# Designing a minibinder against an HxlR family regulator

A phenylalanine lay at the heart of the site on this bacterial HxlR family transcriptional regulator, with a leucine nearby and several arginines around it. The starting binder, 69 residues long, faced it with its second and third helices.

Target sequence: MKKQRKPSDFCCPVELTLNVIGGKWKSVILFYLINKGTLRFNEFRRLMPRITLQMLTNQLRELEVDGVVHREVYPQVPPKVEYSLTPFGKSLEPIILLMLEWGRRHEKRLLAGTGEGAEAPLEEMGAPVEVPVRPPRRAYPGRA

Starting binder: MSRKMRKLQRMLKRIAKEFGLDKDEFEAVAEEVFDVFYQLEDDIDPDDEEFRREFYELAESFIEEVRSR

Backbone model:
Amino acid sequence: MKKQRKPSDFCCPVELTLNVIGGKWKSVILFYLINKGTLRFNEFRRLMPRITLQMLTNQLRELEVDGVVHREVYPQVPPKVEYSLTPFGKSLEPIILLMLEWGRRHEKRLLAGTGEGAEAPLEEMGAPVEVPVRPPRRAYPGRA
Amino acid sequence: MSRKMRKLQRMLKRIAKEFGLDKDEFEAVAEEVFDVFYQLEDDIDPDDEEFRREFYELAESFIEEVRSR
């Protein structure tokens, strides 16, 4: 279901930005489109193996409705569908890259789960963290 | 139509009966569901438990959306 917000719901321009890129997956989807250019539905699932079909479908639709993502359907059987950033969506790139930079800079602190414990396991983790790719298959609901 | 897609049709009909969809509701939901599943063609596995769960959740979400129109 698509959520639609009214102009009277916004009191700060940051809220306008969050309505577009906020939530669990939209910024990550945008990052992968920035990094990869054009992606198909299954490619998102492989890059984000914890996202459900329902969630990915809803997130992409909301980004398309907001004019950030372009959905291209090629006429064939079955139709081929590809997703990419619109020119408007590309304007978000500096924001998404700063989110990535901040996350990488503070990764160990954020993964520790607390700001008060002084843990410093930095020197034995030299490599950047990369998002794993795996087959998108998931358990189906057990109902008939 | 492929064997996998035919099985998905049967699964959707069972869900439609469970939720009591009328003909117009079923057609609207089916259009949405199969738009997604054509994009999954090589990864469709109707016998996989996790896939079936996701299929059901997706169908349920579209039923809710269609009924809220």

All structures and outcomes here were computed, and the verdicts on binding describe predicted interface quality that no experiment has checked. Each design made several swaps in the template, the best binder so far, so no single swap could take the credit or blame.

## Aspartate 35 to leucine, glutamine 39 to asparagine

The modelled interface deteriorated. On the binder's second helix, Asp35 had formed a salt bridge with target Arg71, while Gln39 lay against target Phe41 and Val81 and hydrogen-bonded to Tyr83. In a shifted pose, both replacements gravitated to the target's Pro79 and Val81. Those contacts apparently did not repay the lost bridge and glutamine's longer reach.

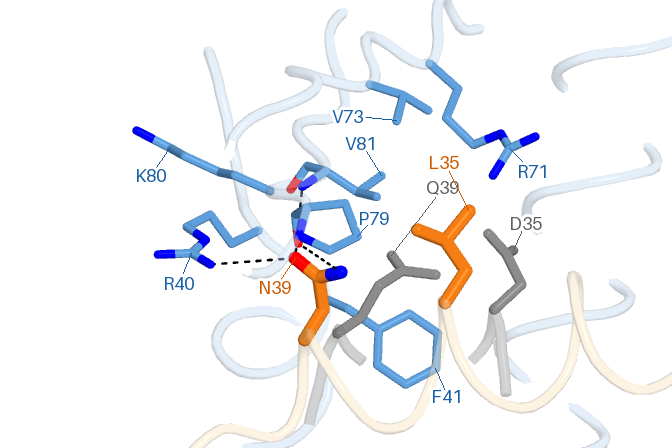
Glutamine 39 to asparagine and aspartate 35 to leucine near target Phe41, Arg71 and Val81, with old side chains gray, new ones orange and target residues blue. These views use one predicted model apiece and draw its polar contacts as dashes; only those that persist from model to model count as bonds in the text.

## Valine 36 to methionine, aspartate 48 to asparagine

Predicted affinity was far lower, and no reliable binding arrangement emerged. Binder Val36 had nestled against target Phe41 and Thr57, whereas Asp48, in a loop, had no stable partner. Methionine may have been too long for the valine's space.

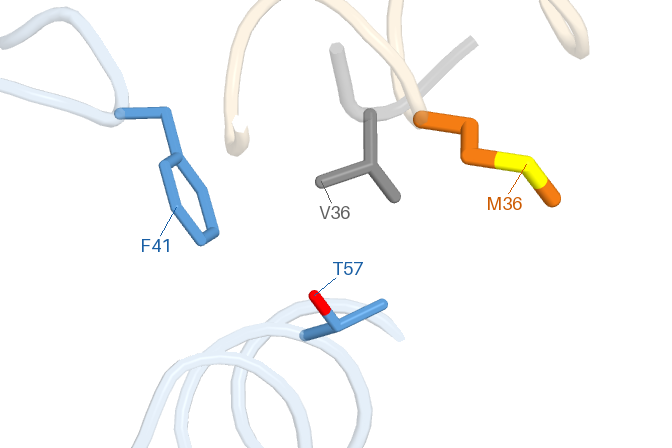
Valine 36 to methionine beside target Phe41 and Thr57.

## Tyrosine 38 to glutamine, phenylalanine 51 to serine, phenylalanine 62 to tyrosine

This was a large predicted loss, leaving the binder's placement uncertain. Its Tyr38 had rested on target Pro78, a common ring-to-ring pairing. The two phenylalanines had little contact with the target, but may have supported the binder's own fold.

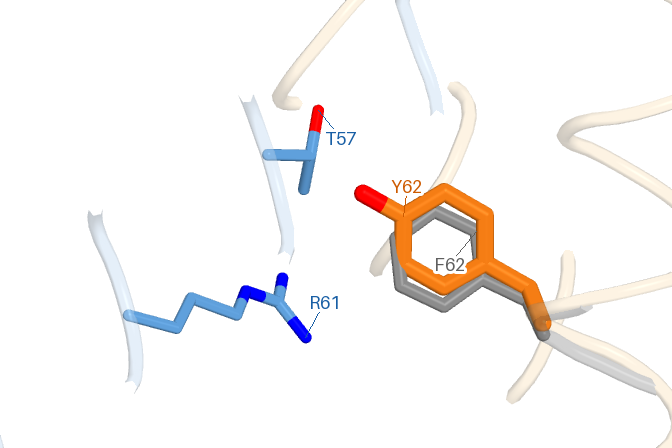
Phenylalanine 62 to tyrosine, overlaid on the template's pose, near target Thr57 and Arg61.

## Phenylalanine 37 to tryptophan, glutamate 54 to glutamine

The modelled interface improved, and this design became the template. Binder Gln54, on the third helix, kept glutamate's contact and backbone hydrogen bond with target Leu53, and added contact with Thr52. A neutral amide may have suited this partly nonpolar spot better than a charge. The pose shifted, with binder Trp37 losing phenylalanine's contact with target Leu53 and binder Phe51 gaining one.

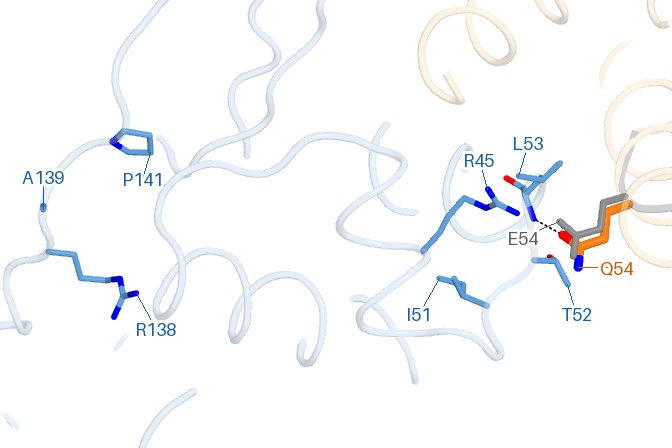
Glutamate 54 to glutamine beside target Thr52 and Leu53.

## Aspartate 43 to leucine, serine 61 to threonine, phenylalanine 62 to lysine

The combination was computed to be highly unfavorable, with no dependable pose. Binder Asp43, in the loop between the contacting helices, had hydrogen-bonded to target Asn42 and paired with Arg46; leucine could do neither. Threonine added bulk where serine had met target Gln54, and lysine risked repulsion from target Arg61.

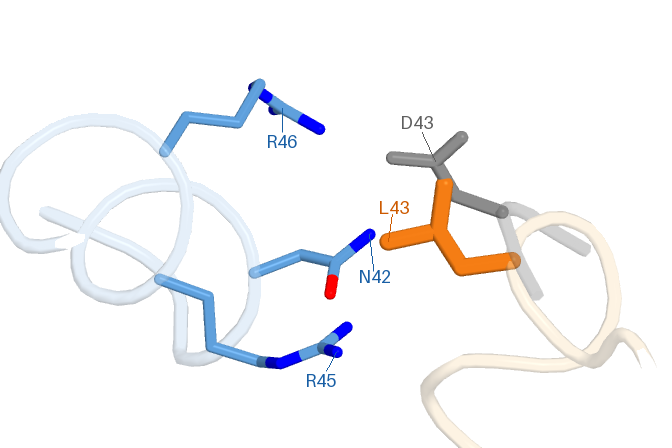
Aspartate 43 to leucine, overlaid on the template's pose, near target Asn42, Arg45 and Arg46.

## Lysine 23 to glutamate, serine 61 to methionine

The modelled interaction got much weaker. Binder position 23 had no lasting target contact either way. Met61 retained serine's contact with target Gln54 and reached Thr57, but the binder's Glu57 and Leu58 both left that glutamine. The longer side chain may have displaced its neighbors.

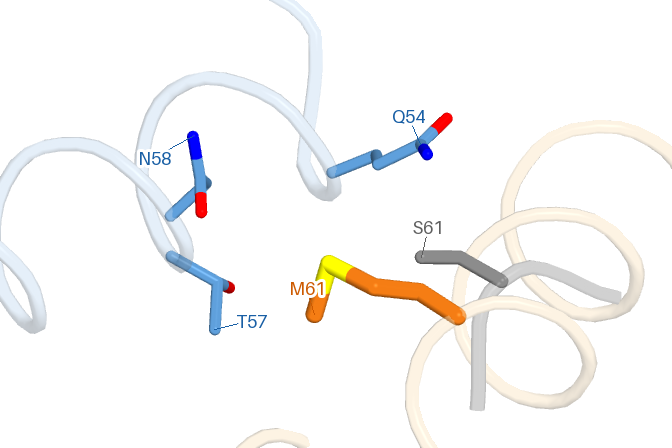
Serine 61 to methionine beside target Gln54, Thr57 and Asn58.

## Glutamine 39, glutamate 41 and aspartate 43 to asparagine

Predicted affinity fell steeply, and the binder could not be placed with confidence. Its loop acids, Glu41 and Asp43, had formed salt bridges with target Arg40 and Arg46. Neutralizing both while shortening Gln39 probably removed too much support around target Phe41.

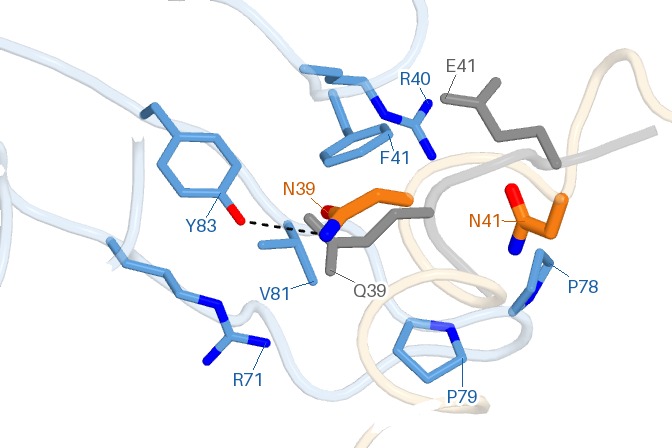
Glutamine 39 and glutamate 41 to asparagine near target Arg40, Phe41 and Tyr83.

## Phenylalanine 51 to leucine, glutamate 57 to alanine

A predicted loss followed. Both smaller side chains on the third helix only grazed their former partners, target Leu53 and Gln54 respectively. Binder Phe55 picked up contact with target Leu53, evidently without making up the difference.

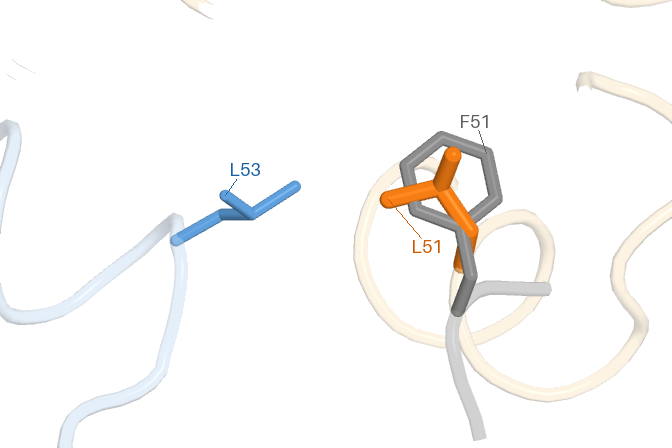
Phenylalanine 51 to leucine beside target Leu53.

## Glutamine 39 to methionine, phenylalanine 51 to tyrosine, serine 61 to proline

The modelled interface deteriorated severely, giving no trustworthy pose. Methionine lacked the amide that had bonded to target Tyr83, and tyrosine brought a hydroxyl to the nonpolar contact with target Leu53. Proline may also have kinked the binder's third helix.

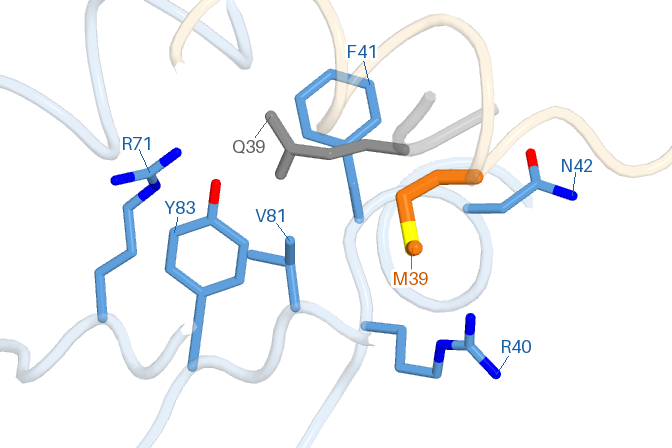
Glutamine 39 to methionine near target Phe41, Val81 and Tyr83.

## Aspartate 43 to asparagine, phenylalanine 62 to arginine

This pair was computed to be strongly unfavorable. Binder Asn43 lost the bridge to target Arg46 and scarcely met Asn42. Binder Arg62, replacing a ring at the interface's edge, hydrogen-bonded to target Asn58 but sat close to the equally positive Arg61. Both swaps plausibly worsened the charge match.

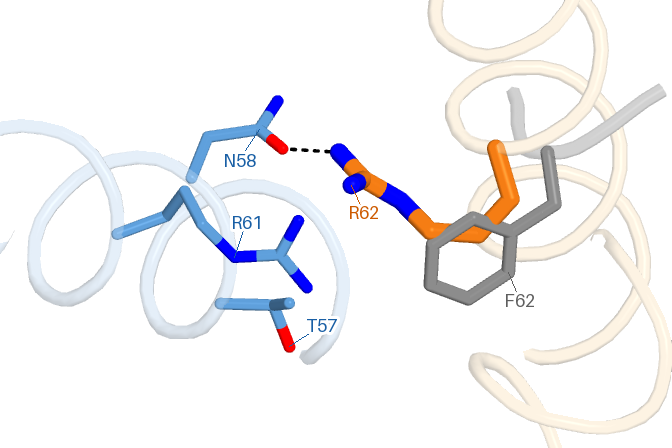
Phenylalanine 62 to arginine near target Thr57, Asn58 and Arg61.

## Lysine 13 to glutamate, tryptophan 37 to methionine, leucine 40 to valine

The design brought a predicted gain and replaced the template. Binder Val40 kept leucine's contact with target Phe41 and backbone hydrogen bond to Asn42, but gave up Arg45 and Leu53. Binder Asp43 now paired with target Arg45, and binder Val36 regained target Thr57, so the smaller residue may have allowed closer seating. Met37 just brushed target Leu53, which binder Phe51 had left, and position 13 on the first helix stayed outside the interface.

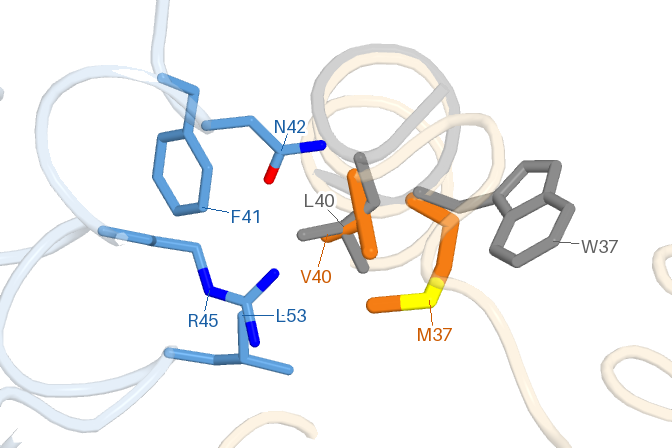
Leucine 40 to valine and tryptophan 37 to methionine near target Phe41, Asn42, Arg45 and Leu53.

## Aspartate 35 to serine, glutamine 39 to glutamate

Predicted affinity was lower. Binder Glu39 preserved glutamine's contacts and took over the bridge to target Arg71, which Ser35 hardly reached. The contacts alone did not explain the decline, though burying a charge beside target Phe41 may have been costly.

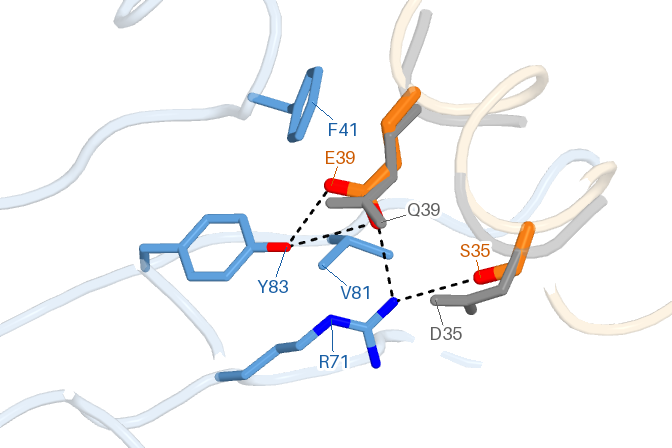
Glutamine 39 to glutamate and aspartate 35 to serine near target Phe41, Arg71 and Tyr83.

## Glutamine 39 to phenylalanine, valine 40 to methionine, glutamine 54 to isoleucine

The predicted loss was large, and no convincing complex formed. The binder's glutamines had hydrogen-bonded to target Tyr83 and the Leu53 backbone, which nonpolar side chains could not do. Extra bulk may also have crowded target Phe41.

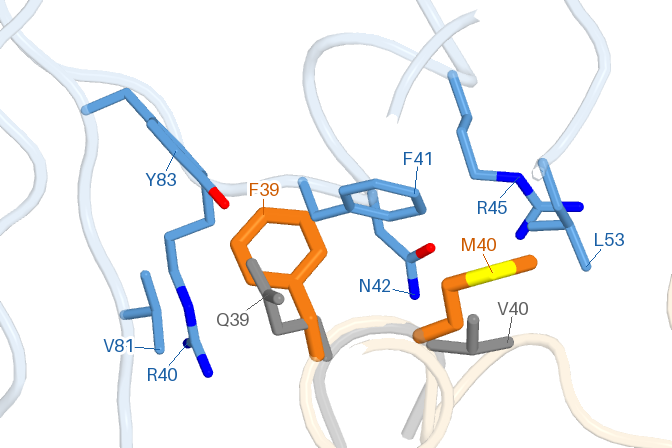
Glutamine 39 to phenylalanine and valine 40 to methionine, overlaid on the template's pose, near target Phe41 and Tyr83.

## Methionine 37 to tryptophan, glutamate 65 to glutamine

The modelled interaction weakened greatly, with the pose unresolved. Binder Glu65, late in the third helix, had formed a salt bridge with target Arg61. An earlier template had accommodated Trp37, which cast suspicion on the lost charge, although the ring's surroundings had since changed.

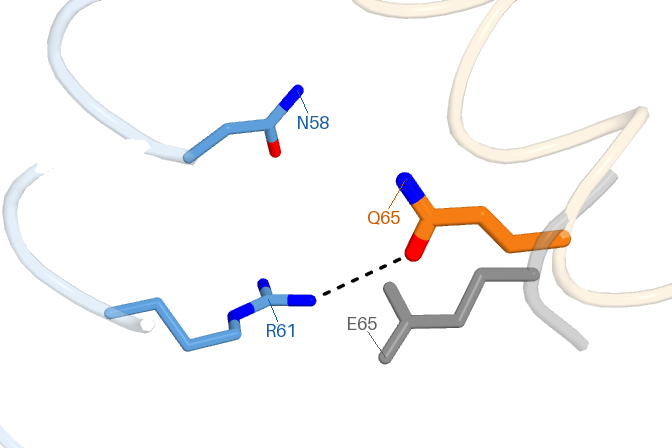
Glutamate 65 to glutamine near target Asn58 and Arg61.

## Glutamate 32 to glutamine, tyrosine 38 to lysine, aspartate 43 to valine

Predicted affinity dropped sharply, and no credible docking remained. The swaps removed the acids paired with target Arg61 and Arg45, along with the ring covering target Pro78 and Pro79. Adding lysine near so many arginines probably compounded the damage.

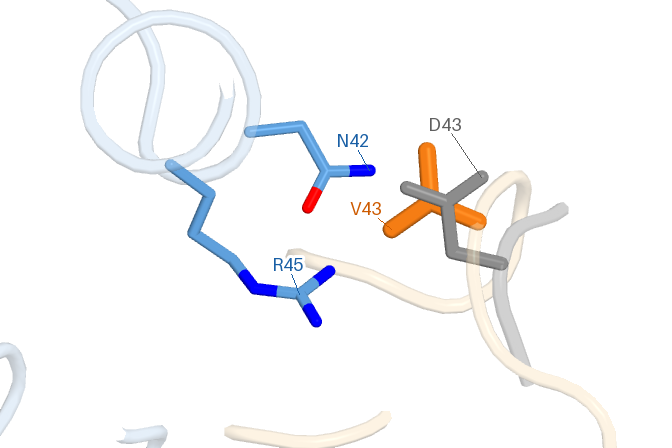
Aspartate 43 to valine, overlaid on the template's pose, near target Asn42 and Arg45.

## Glutamate 32 and glutamate 41 to lysine

The modelled interface deteriorated markedly. The bridges to target Arg61 and Arg40 vanished: binder Lys32 found no partner, and Lys41 merely skimmed target Pro78, which binder Tyr38 no longer touched. The basic surface likely repelled the reversed charges.

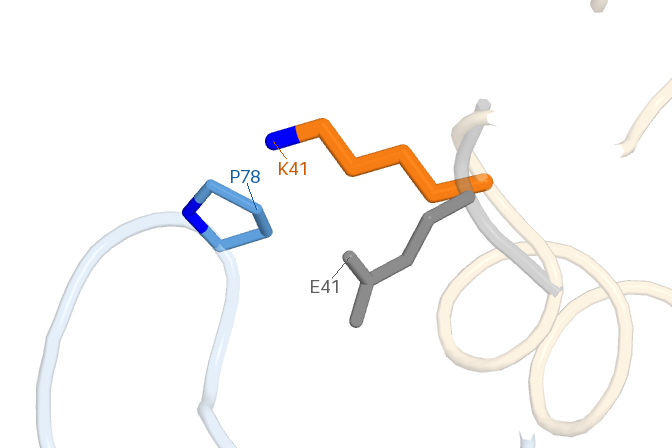
Glutamate 41 to lysine near target Pro78, with the template overlaid on the new pose.

## What the predictions favor

The best design carried lysine 13 to glutamate, phenylalanine 37 to methionine, leucine 40 to valine and glutamate 54 to glutamine. Its interface was modelled with confidence, and its predicted affinity was far higher than the starting binder's.

Final binder: MSRKMRKLQRMLERIAKEFGLDKDEFEAVAEEVFDVMYQVEDDIDPDDEEFRRQFYELAESFIEEVRSR

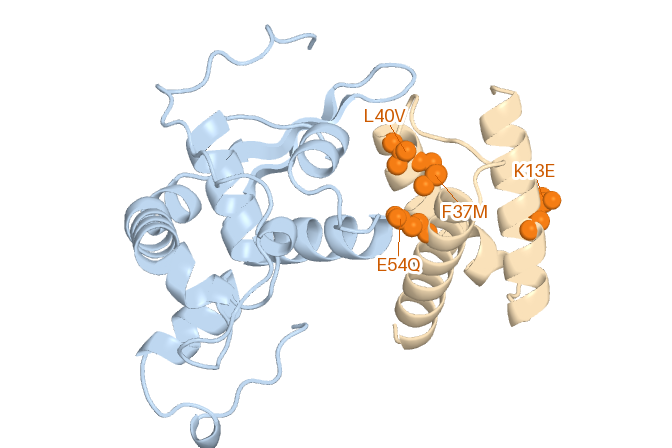
The final complex, with the target pale blue, the binder pale orange and side chains that differ from the start as orange spheres.

At the center, the predictions favored compact nonpolar side chains, binder Val36 and Val40, against target Phe41. Beside them, binder Gln39 reached target Tyr83, and binder Tyr38 covered the target's Pro78 and Pro79. On the third helix, they favored a glutamine at binder position 54 bonding to the target's Leu53 backbone, with binder Glu57, Leu58 and a small Ser61 around target Gln54.

Around the rim, they favored acids facing the target's arginines: binder Glu32 and Glu65 for Arg61, Asp35 for Arg71, Glu41 for Arg40 and Asp43 for Arg45. With the caveat that swaps always came in groups, the predictions argued against removing these acids, adding positive charge nearby, replacing Gln39, or enlarging binder positions 36 and 61.